# Minibinder mutations against a YbjQ family protein

The target is a YbjQ family protein from Caloranaerobacter.

Target sequence: MLICGECYKIKKKYHEVSEEELREKILNIREKMKKRFDEFIVVTVPKIEGKRIVKYYNMIVSELVIGTGIFSELGASVIDLIGTTGAYSDKLKEIKNKVMDDLIHKVVKLGANAIVGADAEYMKIGGNMILFSISGTPVLIEDDN

Starting binder: SRARAREILRKIASADPEEAKSYTKDLLHLIIFAEDSDDIVDLITSIIKDPDSDSEEEEGAVYAVFYLENQ

The two are predicted to dock like this:
Amino acid sequence: MLICGECYKIKKKYHEVSEEELREKILNIREKMKKRFDEFIVVTVPKIEGKRIVKYYNMIVSELVIGTGIFSELGASVIDLIGTTGAYSDKLKEIKNKVMDDLIHKVVKLGANAIVGADAEYMKIGGNMILFSISGTPVLIEDDN
Amino acid sequence: SRARAREILRKIASADPEEAKSYTKDLLHLIIFAEDSDDIVDLITSIIKDPDSDSEEEEGAVYAVFYLENQ
Repeated sequence: MLICGECYKIKKKYHEVSEEELREKILNIREKMKKRFDEFIVVTVPKIEGKRIVKYYNMIVSELVIGTGIFSELGASVIDLIGTTGAYSDKLKEIKNKVMDDLIHKVVKLGANAIVGADAEYMKIGGNMILFSISGTPVLIEDDN
Repeated sequence: SRARAREILRKIASADPEEAKSYTKDLLHLIIFAEDSDDIVDLITSIIKDPDSDSEEEEGAVYAVFYLENQ
């Protein structure tokens, strides 16, 4: 999908529908994507109780490099946040959600509906930068019954 | 919040394709999880429909809605 010079054709598509129709389109996107996230199962263990694994996919990774300067309003480094609670938890949760959402989007494109063996890692990578990474094995699961 | 959403839209408009996808996922997170998500939906709608909208914000919004609609 290109951002390029086809923008006029895409803009025309959304300009031709009413404001109410466009709003409903965006609300439908929200509900569809929320349902995908709510139904998607990510576990750190190799099996999900009550489910059988029908297919395994190759391991997948999502990662984000974090400059400690993006926490400047809080005045703390990401390393200081490891093992702490409090004021930094909302920002860390946001970062974890971004990486997790990216991982799930990649896995959904494969046709999988769950991730097993998930593992999250923080790694200092020189200077004031942290790598945050979540890995796992995408699988297709079905109910046992 | 509206200010965060506007910033993301501008970033989408100026980003290369891979970054634009990443920023669009940031916007999706606001649309799904933000406490004021309904206001963000209304903002995106108004940015696309209002002829006086900032052109970068409109380009970002059009890209984001189109990308997400095809997911």

All structures and effects described here are computed, with none measured by experiment.

## Arginine 4 to glutamate, phenylalanine 66 to asparagine

Is this mutant a predicted upgrade over the current lead, the starting binder?

Result: No, it's a sideways move. Binder position 4, in helix 1, has no stable contact either way. In helix 4, Asn66 keeps phenylalanine's contacts with the target's Ile10 and Tyr14 and adds a hydrogen bond to its Lys13, so an aromatic ring seems optional here.

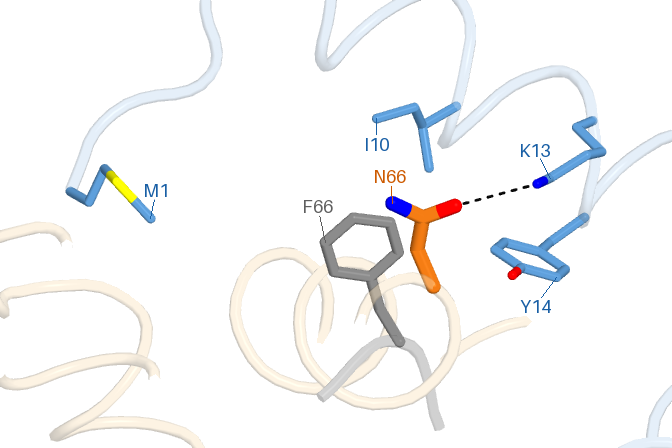
Phenylalanine 66 to asparagine near the target's Ile10, Lys13 and Tyr14, with the old side chain gray, the new one orange and target residues blue. Only one of the repeated predictions is pictured each time, with dashes for its possible hydrogen bonds; the description keeps to bonds found in a majority of the models.

## Isoleucine 32 to lysine, valine 62 to tryptophan

Does this mutant lose or gain predicted affinity relative to the current lead?

Result: Neither gain nor loss. In helix 2, Lys32 trades packing against the target's Phe37 for a salt bridge to its Asp101. The bulky Trp62 keeps valine's partners and also reaches the target's Cys7. Gains and losses may cancel.

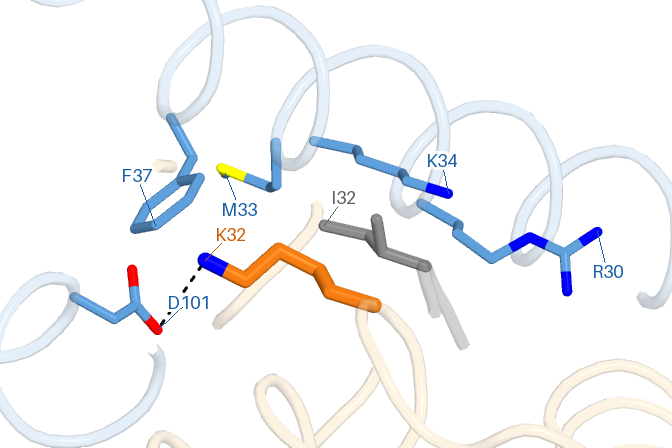
Isoleucine 32 to lysine near the target's Met33, Lys34, Phe37 and Asp101.

## Arginine 4 to glycine

Is this mutant expected to bind less or more avidly than the current lead?

Result: Equally avidly. Neither residue holds a lasting contact with the target, which probably explains why the whole side chain can go.

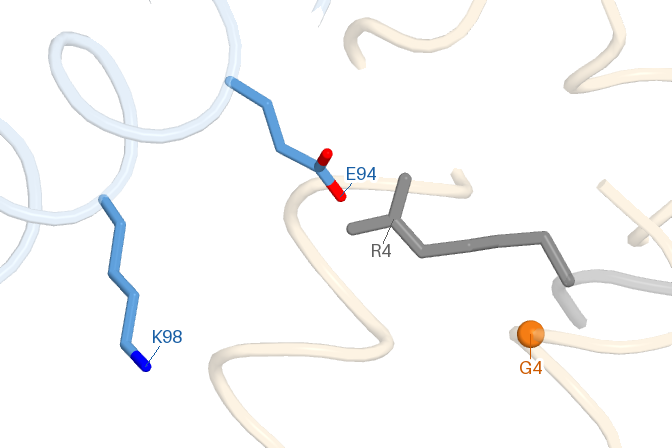
Arginine 4 to glycine, with the target's Glu94 and Lys98.

## Histidine 29 to tyrosine, glutamine 71 to asparagine

Is this pair a predicted upgrade?

Result: No, it's a sideways move. In helix 2, His29 only grazes the target's Asp101, whereas Tyr29 rests against its His105. At the binder's tail, the shorter Asn71 largely gives up packing against the target's Met33 and a backbone hydrogen bond to its Arg36. One change may offset the other.

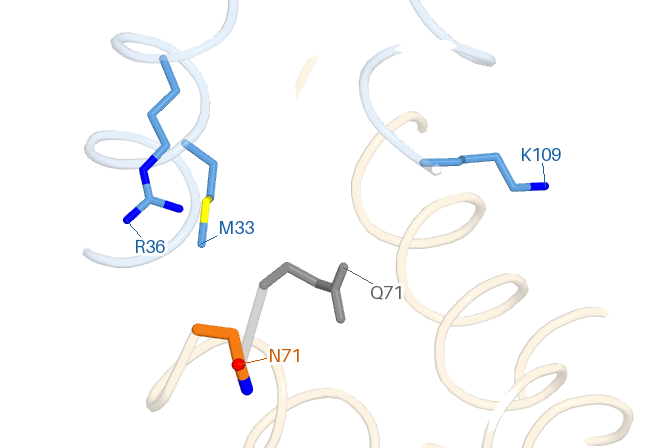
Glutamine 71 to asparagine near the target's Met33 and Arg36.

## Phenylalanine 66 to histidine

Does this mutant lose or gain affinity in the model?

Result: Neither. The smaller, more polar ring still lies against the target's Ile10 and Tyr14 and keeps the backbone hydrogen bond to Tyr14. The binder's Glu58 gains a salt bridge to the target's Lys11, without evident benefit.

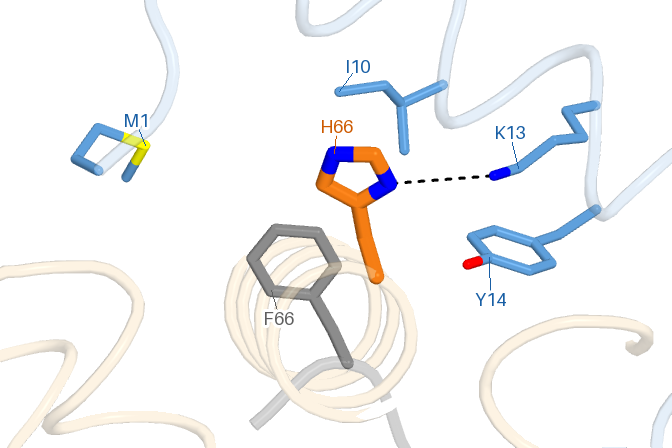
Phenylalanine 66 to histidine beside the target's Ile10 and Tyr14.

## Isoleucine 31 to tryptophan, glutamate 58 to serine

Should this mutant bind less or more avidly, by prediction?

Result: Equally avidly. The larger Trp31 extends isoleucine's packing from the target's Arg30 to its Ile26, while Ser58 hydrogen-bonds to the target's Lys11 in place of His15. The binder's Ile32 loses touch with the target's Phe37, so contacts seem mostly redistributed.

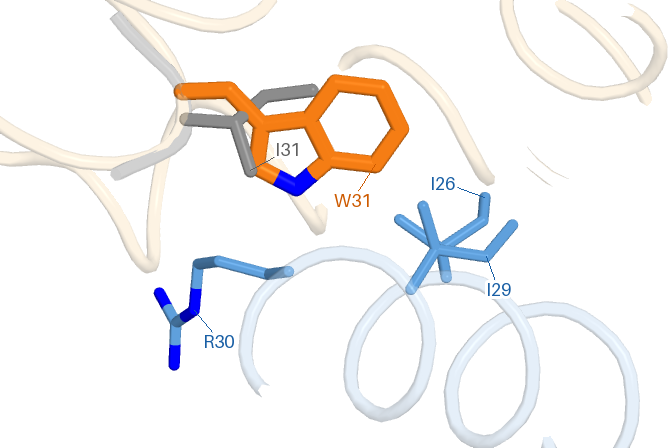
Isoleucine 31 to tryptophan near the target's Ile26 and Arg30, with the old binder overlaid on the new pose.

## Isoleucine 48 to arginine

Is this mutation a predicted upgrade over the current lead?

Result: No, it's a downgrade. Ile48, in helix 3, packs against the target's Leu22 and makes a backbone hydrogen bond to its His15. Arginine drops both and bonds to the backbone of the target's Tyr14 and Val17. Meanwhile, the binder's Lys49 loses its bonds to the target's Tyr14 and His15. The long, charged side chain probably sacrifices a hydrophobic fit and competes with its neighbor. The mutation is discarded.

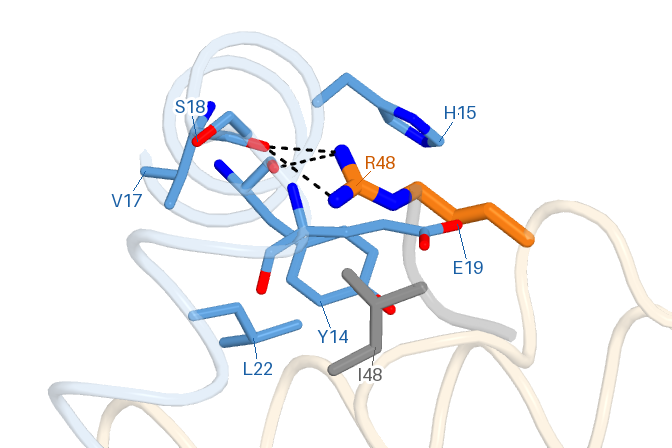
Isoleucine 48 to arginine among the target's Tyr14, His15, Val17 and Leu22.

## Aspartate 42 to glutamate

Does this mutant lose or gain computed affinity?

Result: Neither gain nor loss. In helix 3, Glu42 preserves the salt bridge to the target's Arg23 and adds packing there, but its extra length brings it near the like-charged target Glu19.

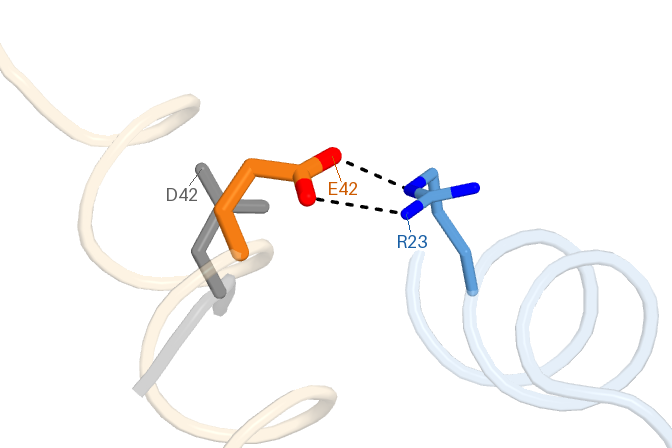
Aspartate 42 to glutamate beside the target's Arg23.

## Arginine 4 to lysine

Is this mutant modelled to bind less or more avidly?

Result: Equally avidly. Lysine comes near the target's Lys91, where arginine has no regular partner. The like charges carry no apparent cost, consistent with position 4 contributing little.

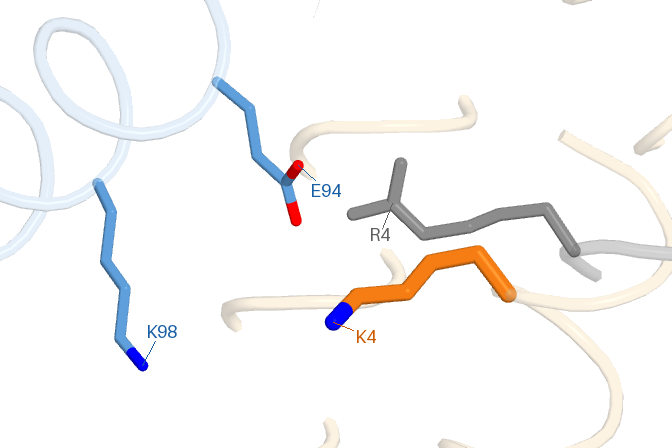
Arginine 4 to lysine, with the target's Glu94 and Lys98.

## Alanine 20 to arginine

Is this mutation an upgrade for predicted binding?

Result: No, it's a sideways move. Ala20, in helix 2, sits against the target's Ile3, whereas arginine merely brushes its Leu2. The lost contact appears minor.

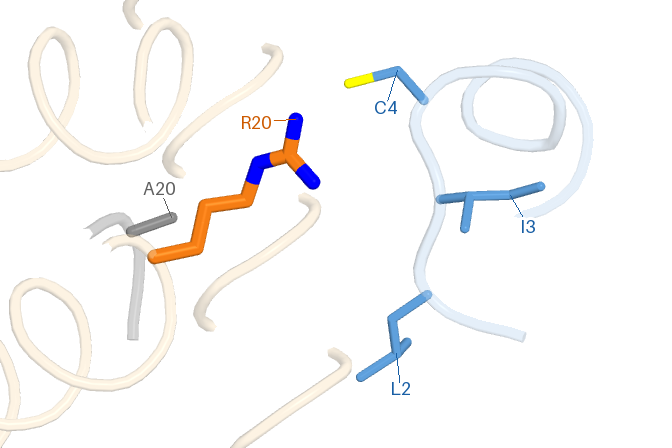
Alanine 20 to arginine near the target's Leu2 and Ile3.

## Tyrosine 67 to valine

Is this mutant expected to lose or gain affinity?

Result: Neither. Tyr67, in helix 4, only skims the target's Lys109, and valine has no stable contact. There is probably little to lose.

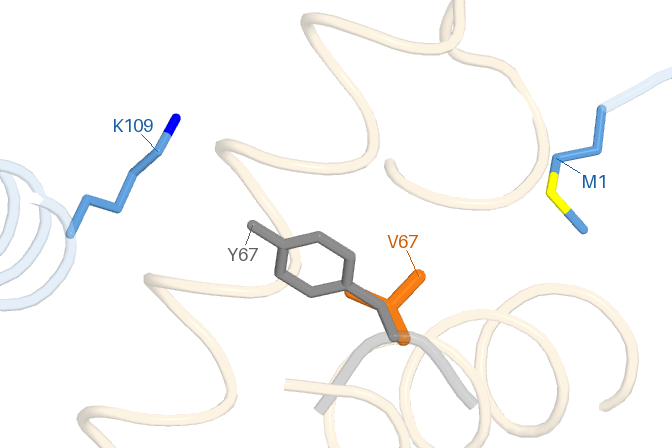
Tyrosine 67 to valine, with the target's Met1 and Lys109.

## Glutamate 69 to lysine, glutamine 71 to methionine

Does the model have this mutant binding less or more avidly?

Result: Equally avidly. Reversing the charge at binder position 69 replaces salt bridges to the target's Lys13 and Lys25 with like-charge encounters and removes a hydrogen bond to its Tyr14. Met71 keeps glutamine's contacts and adds the target's His105. Either methionine compensates, or those bridges matter little.

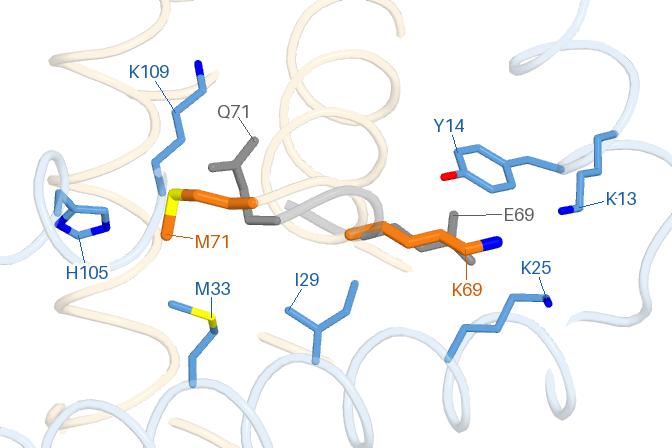
Glutamate 69 to lysine and glutamine 71 to methionine near the target's Lys13, Lys25, Met33 and His105.

## Aspartate 42 to leucine

Is this mutant a predicted upgrade?

Result: No, it's a sideways move. Leucine gives up the salt bridge to the target's Arg23 and leans against that residue instead. With aspartate, glutamate and leucine faring alike, the charge seems dispensable.

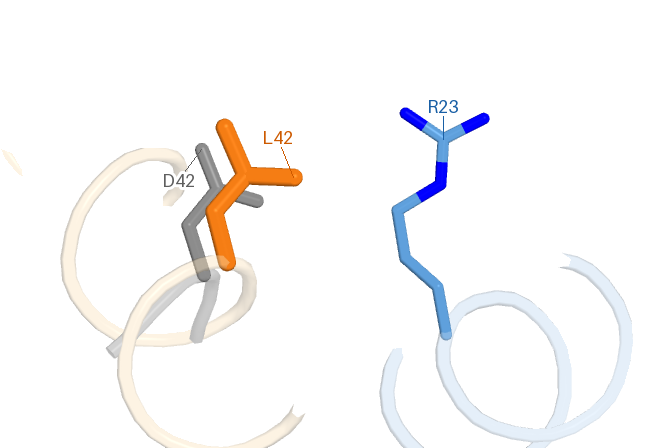
Aspartate 42 to leucine beside the target's Arg23.

## Valine 41 to isoleucine

Does this mutant lose or gain predicted affinity?

Result: Neither gain nor loss. Slightly larger, Ile41 in helix 3 stays against the target's Ile26 and exchanges its Leu27 for its Arg30. Either branched hydrophobic residue seems to fit.

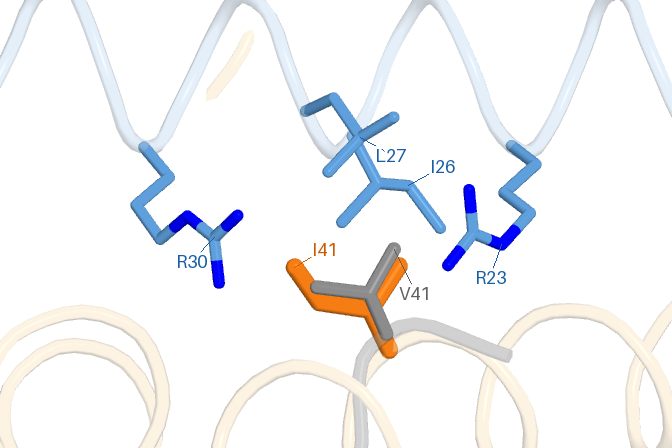
Valine 41 to isoleucine near the target's Ile26, Leu27 and Arg30.

## Lysine 25 to leucine

Is this mutant predicted to bind less or more avidly than the current lead?

Result: More avidly. Lys25, in helix 2, forms a salt bridge with the target's Asp102 and packs against its His105. Leucine instead settles against the target's Val108 and Lys109. Covering valine and the carbon chain of lysine may be worth more than an ion pair that competes with water. This mutant becomes the current lead.

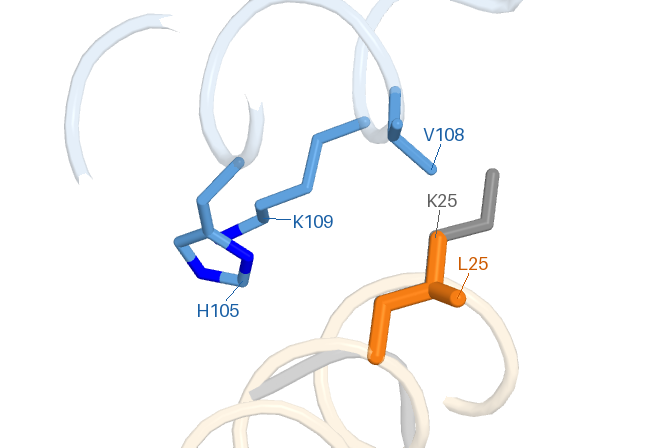
Lysine 25 to leucine near the target's His105, Val108 and Lys109, with the old binder overlaid on the new pose.

## Histidine 29 to tyrosine, phenylalanine 66 to histidine

Is this pair a predicted upgrade over the current lead, which carries Leu25?

Result: Yes, it's an upgrade, and both mutations are kept. His29 now packs against the target's His105. Tyrosine extends that contact to the target's Asp101 and Asp102 and hydrogen-bonds to the Asp102 backbone. His66 retains phenylalanine's contacts.

The new contacts point toward Tyr29, especially as His66 alone was neutral earlier. However, Tyr29 was also neutral alongside Asn71, and neither mutation is tested alone with Leu25, so the credit stays with the pair.

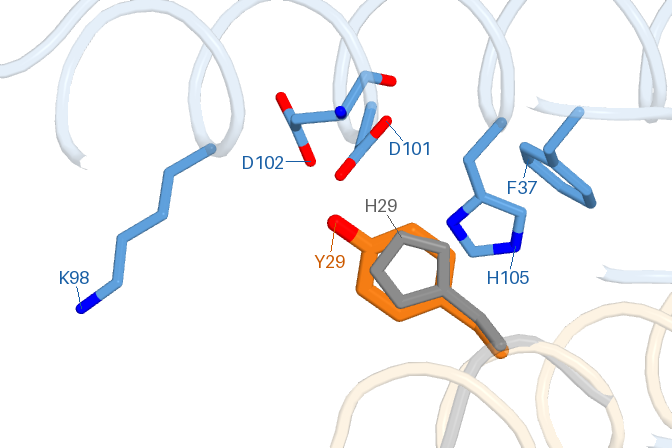
Histidine 29 to tyrosine near the target's Asp101, Asp102 and His105.

## Histidine 66 to tryptophan

Does this mutant lose or gain modelled affinity against the current lead?

Result: Neither. Tryptophan stops packing against the target's Tyr14 but keeps the backbone bond to it and the contact with the target's Ile10. Every residue tried here shares those features, which may explain the tolerance.

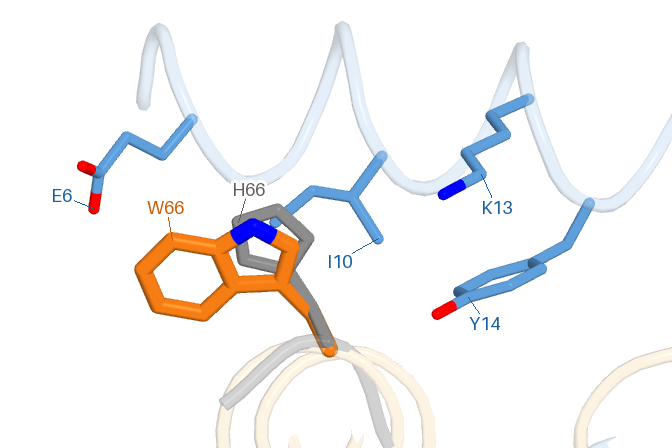
Histidine 66 to tryptophan near the target's Ile10 and Tyr14.

## Phenylalanine 33 to leucine, threonine 45 to leucine

Is this mutant expected to bind less or more avidly?

Result: Equally avidly. Leu33 keeps the target's Phe37 and Asp101 but loses its Lys34. Leu45 meets the same target residues as threonine: Glu19, Leu22 and Arg23. The binder's Tyr29 also loses its contacts with the target's Asp102, so that hydrogen bond may not be essential.

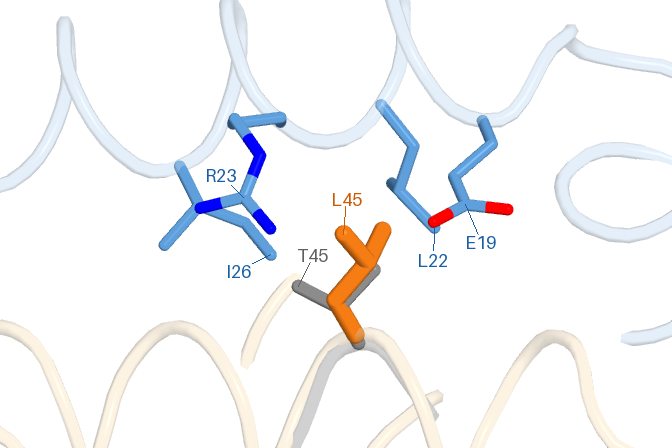
Threonine 45 to leucine near the target's Glu19, Leu22 and Arg23.

## Isoleucine 44 to threonine, lysine 49 to arginine

Is this mutant a predicted upgrade?

Result: No, it's a sideways move. Thr44 still rests on the target's Ile26. Arg49 loses lysine's hydrogen bond to the target's Tyr14 but keeps those to the His15 and Val17 backbone, which is apparently enough.

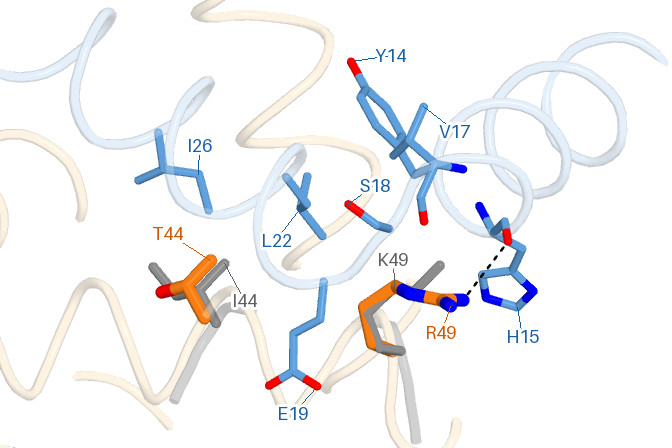
Isoleucine 44 to threonine and lysine 49 to arginine near the target's His15, Val17 and Ile26.

## The overall best design

The best design carries lysine 25 to leucine, histidine 29 to tyrosine and phenylalanine 66 to histidine. It is predicted to bind far better than the starting binder, with a confidently modelled interface.

Final binder: SRARAREILRKIASADPEEAKSYTLDLLYLIIFAEDSDDIVDLITSIIKDPDSDSEEEEGAVYAVHYLENQ

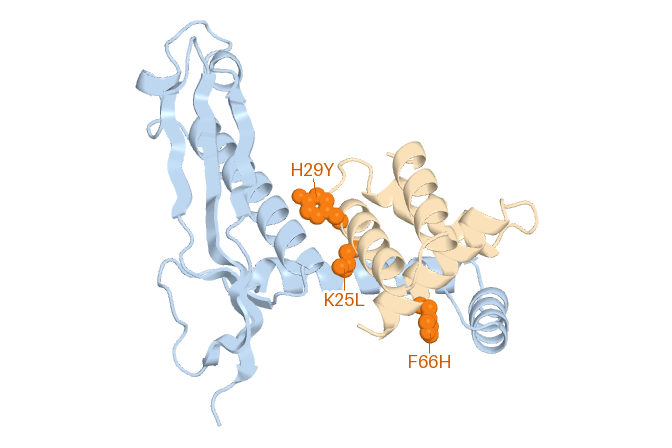
The final complex, with the target pale blue, the binder pale orange and changed side chains as orange spheres.

## What does this target want from a binder?

In binder helix 2, the predictions favor hydrophobic Leu25 against the target's Val108 and Lys109. They also favor aromatic Tyr29, tested together with His66, across the target's Asp101, Asp102 and His105. The binder's Ile32 and Phe33 cover the target's Phe37, though each can be replaced in the pairs tried.

In helix 3, the predictions favor hydrophobic Ile48 against the target's Leu22, beside a long, basic residue at binder position 49 that bonds to the backbone of the target's His15 and Val17. Valine or isoleucine at position 41 suits the target's Ile26. Helix 4 covers the target's Ile10 and Tyr14, accepting varied side chains at positions 62 and 66.

Arginine at binder position 48 is the change to avoid. Mutations at the peripheral positions 4, 20 and 67 bring no predicted gain, and neither do new salt bridges alone.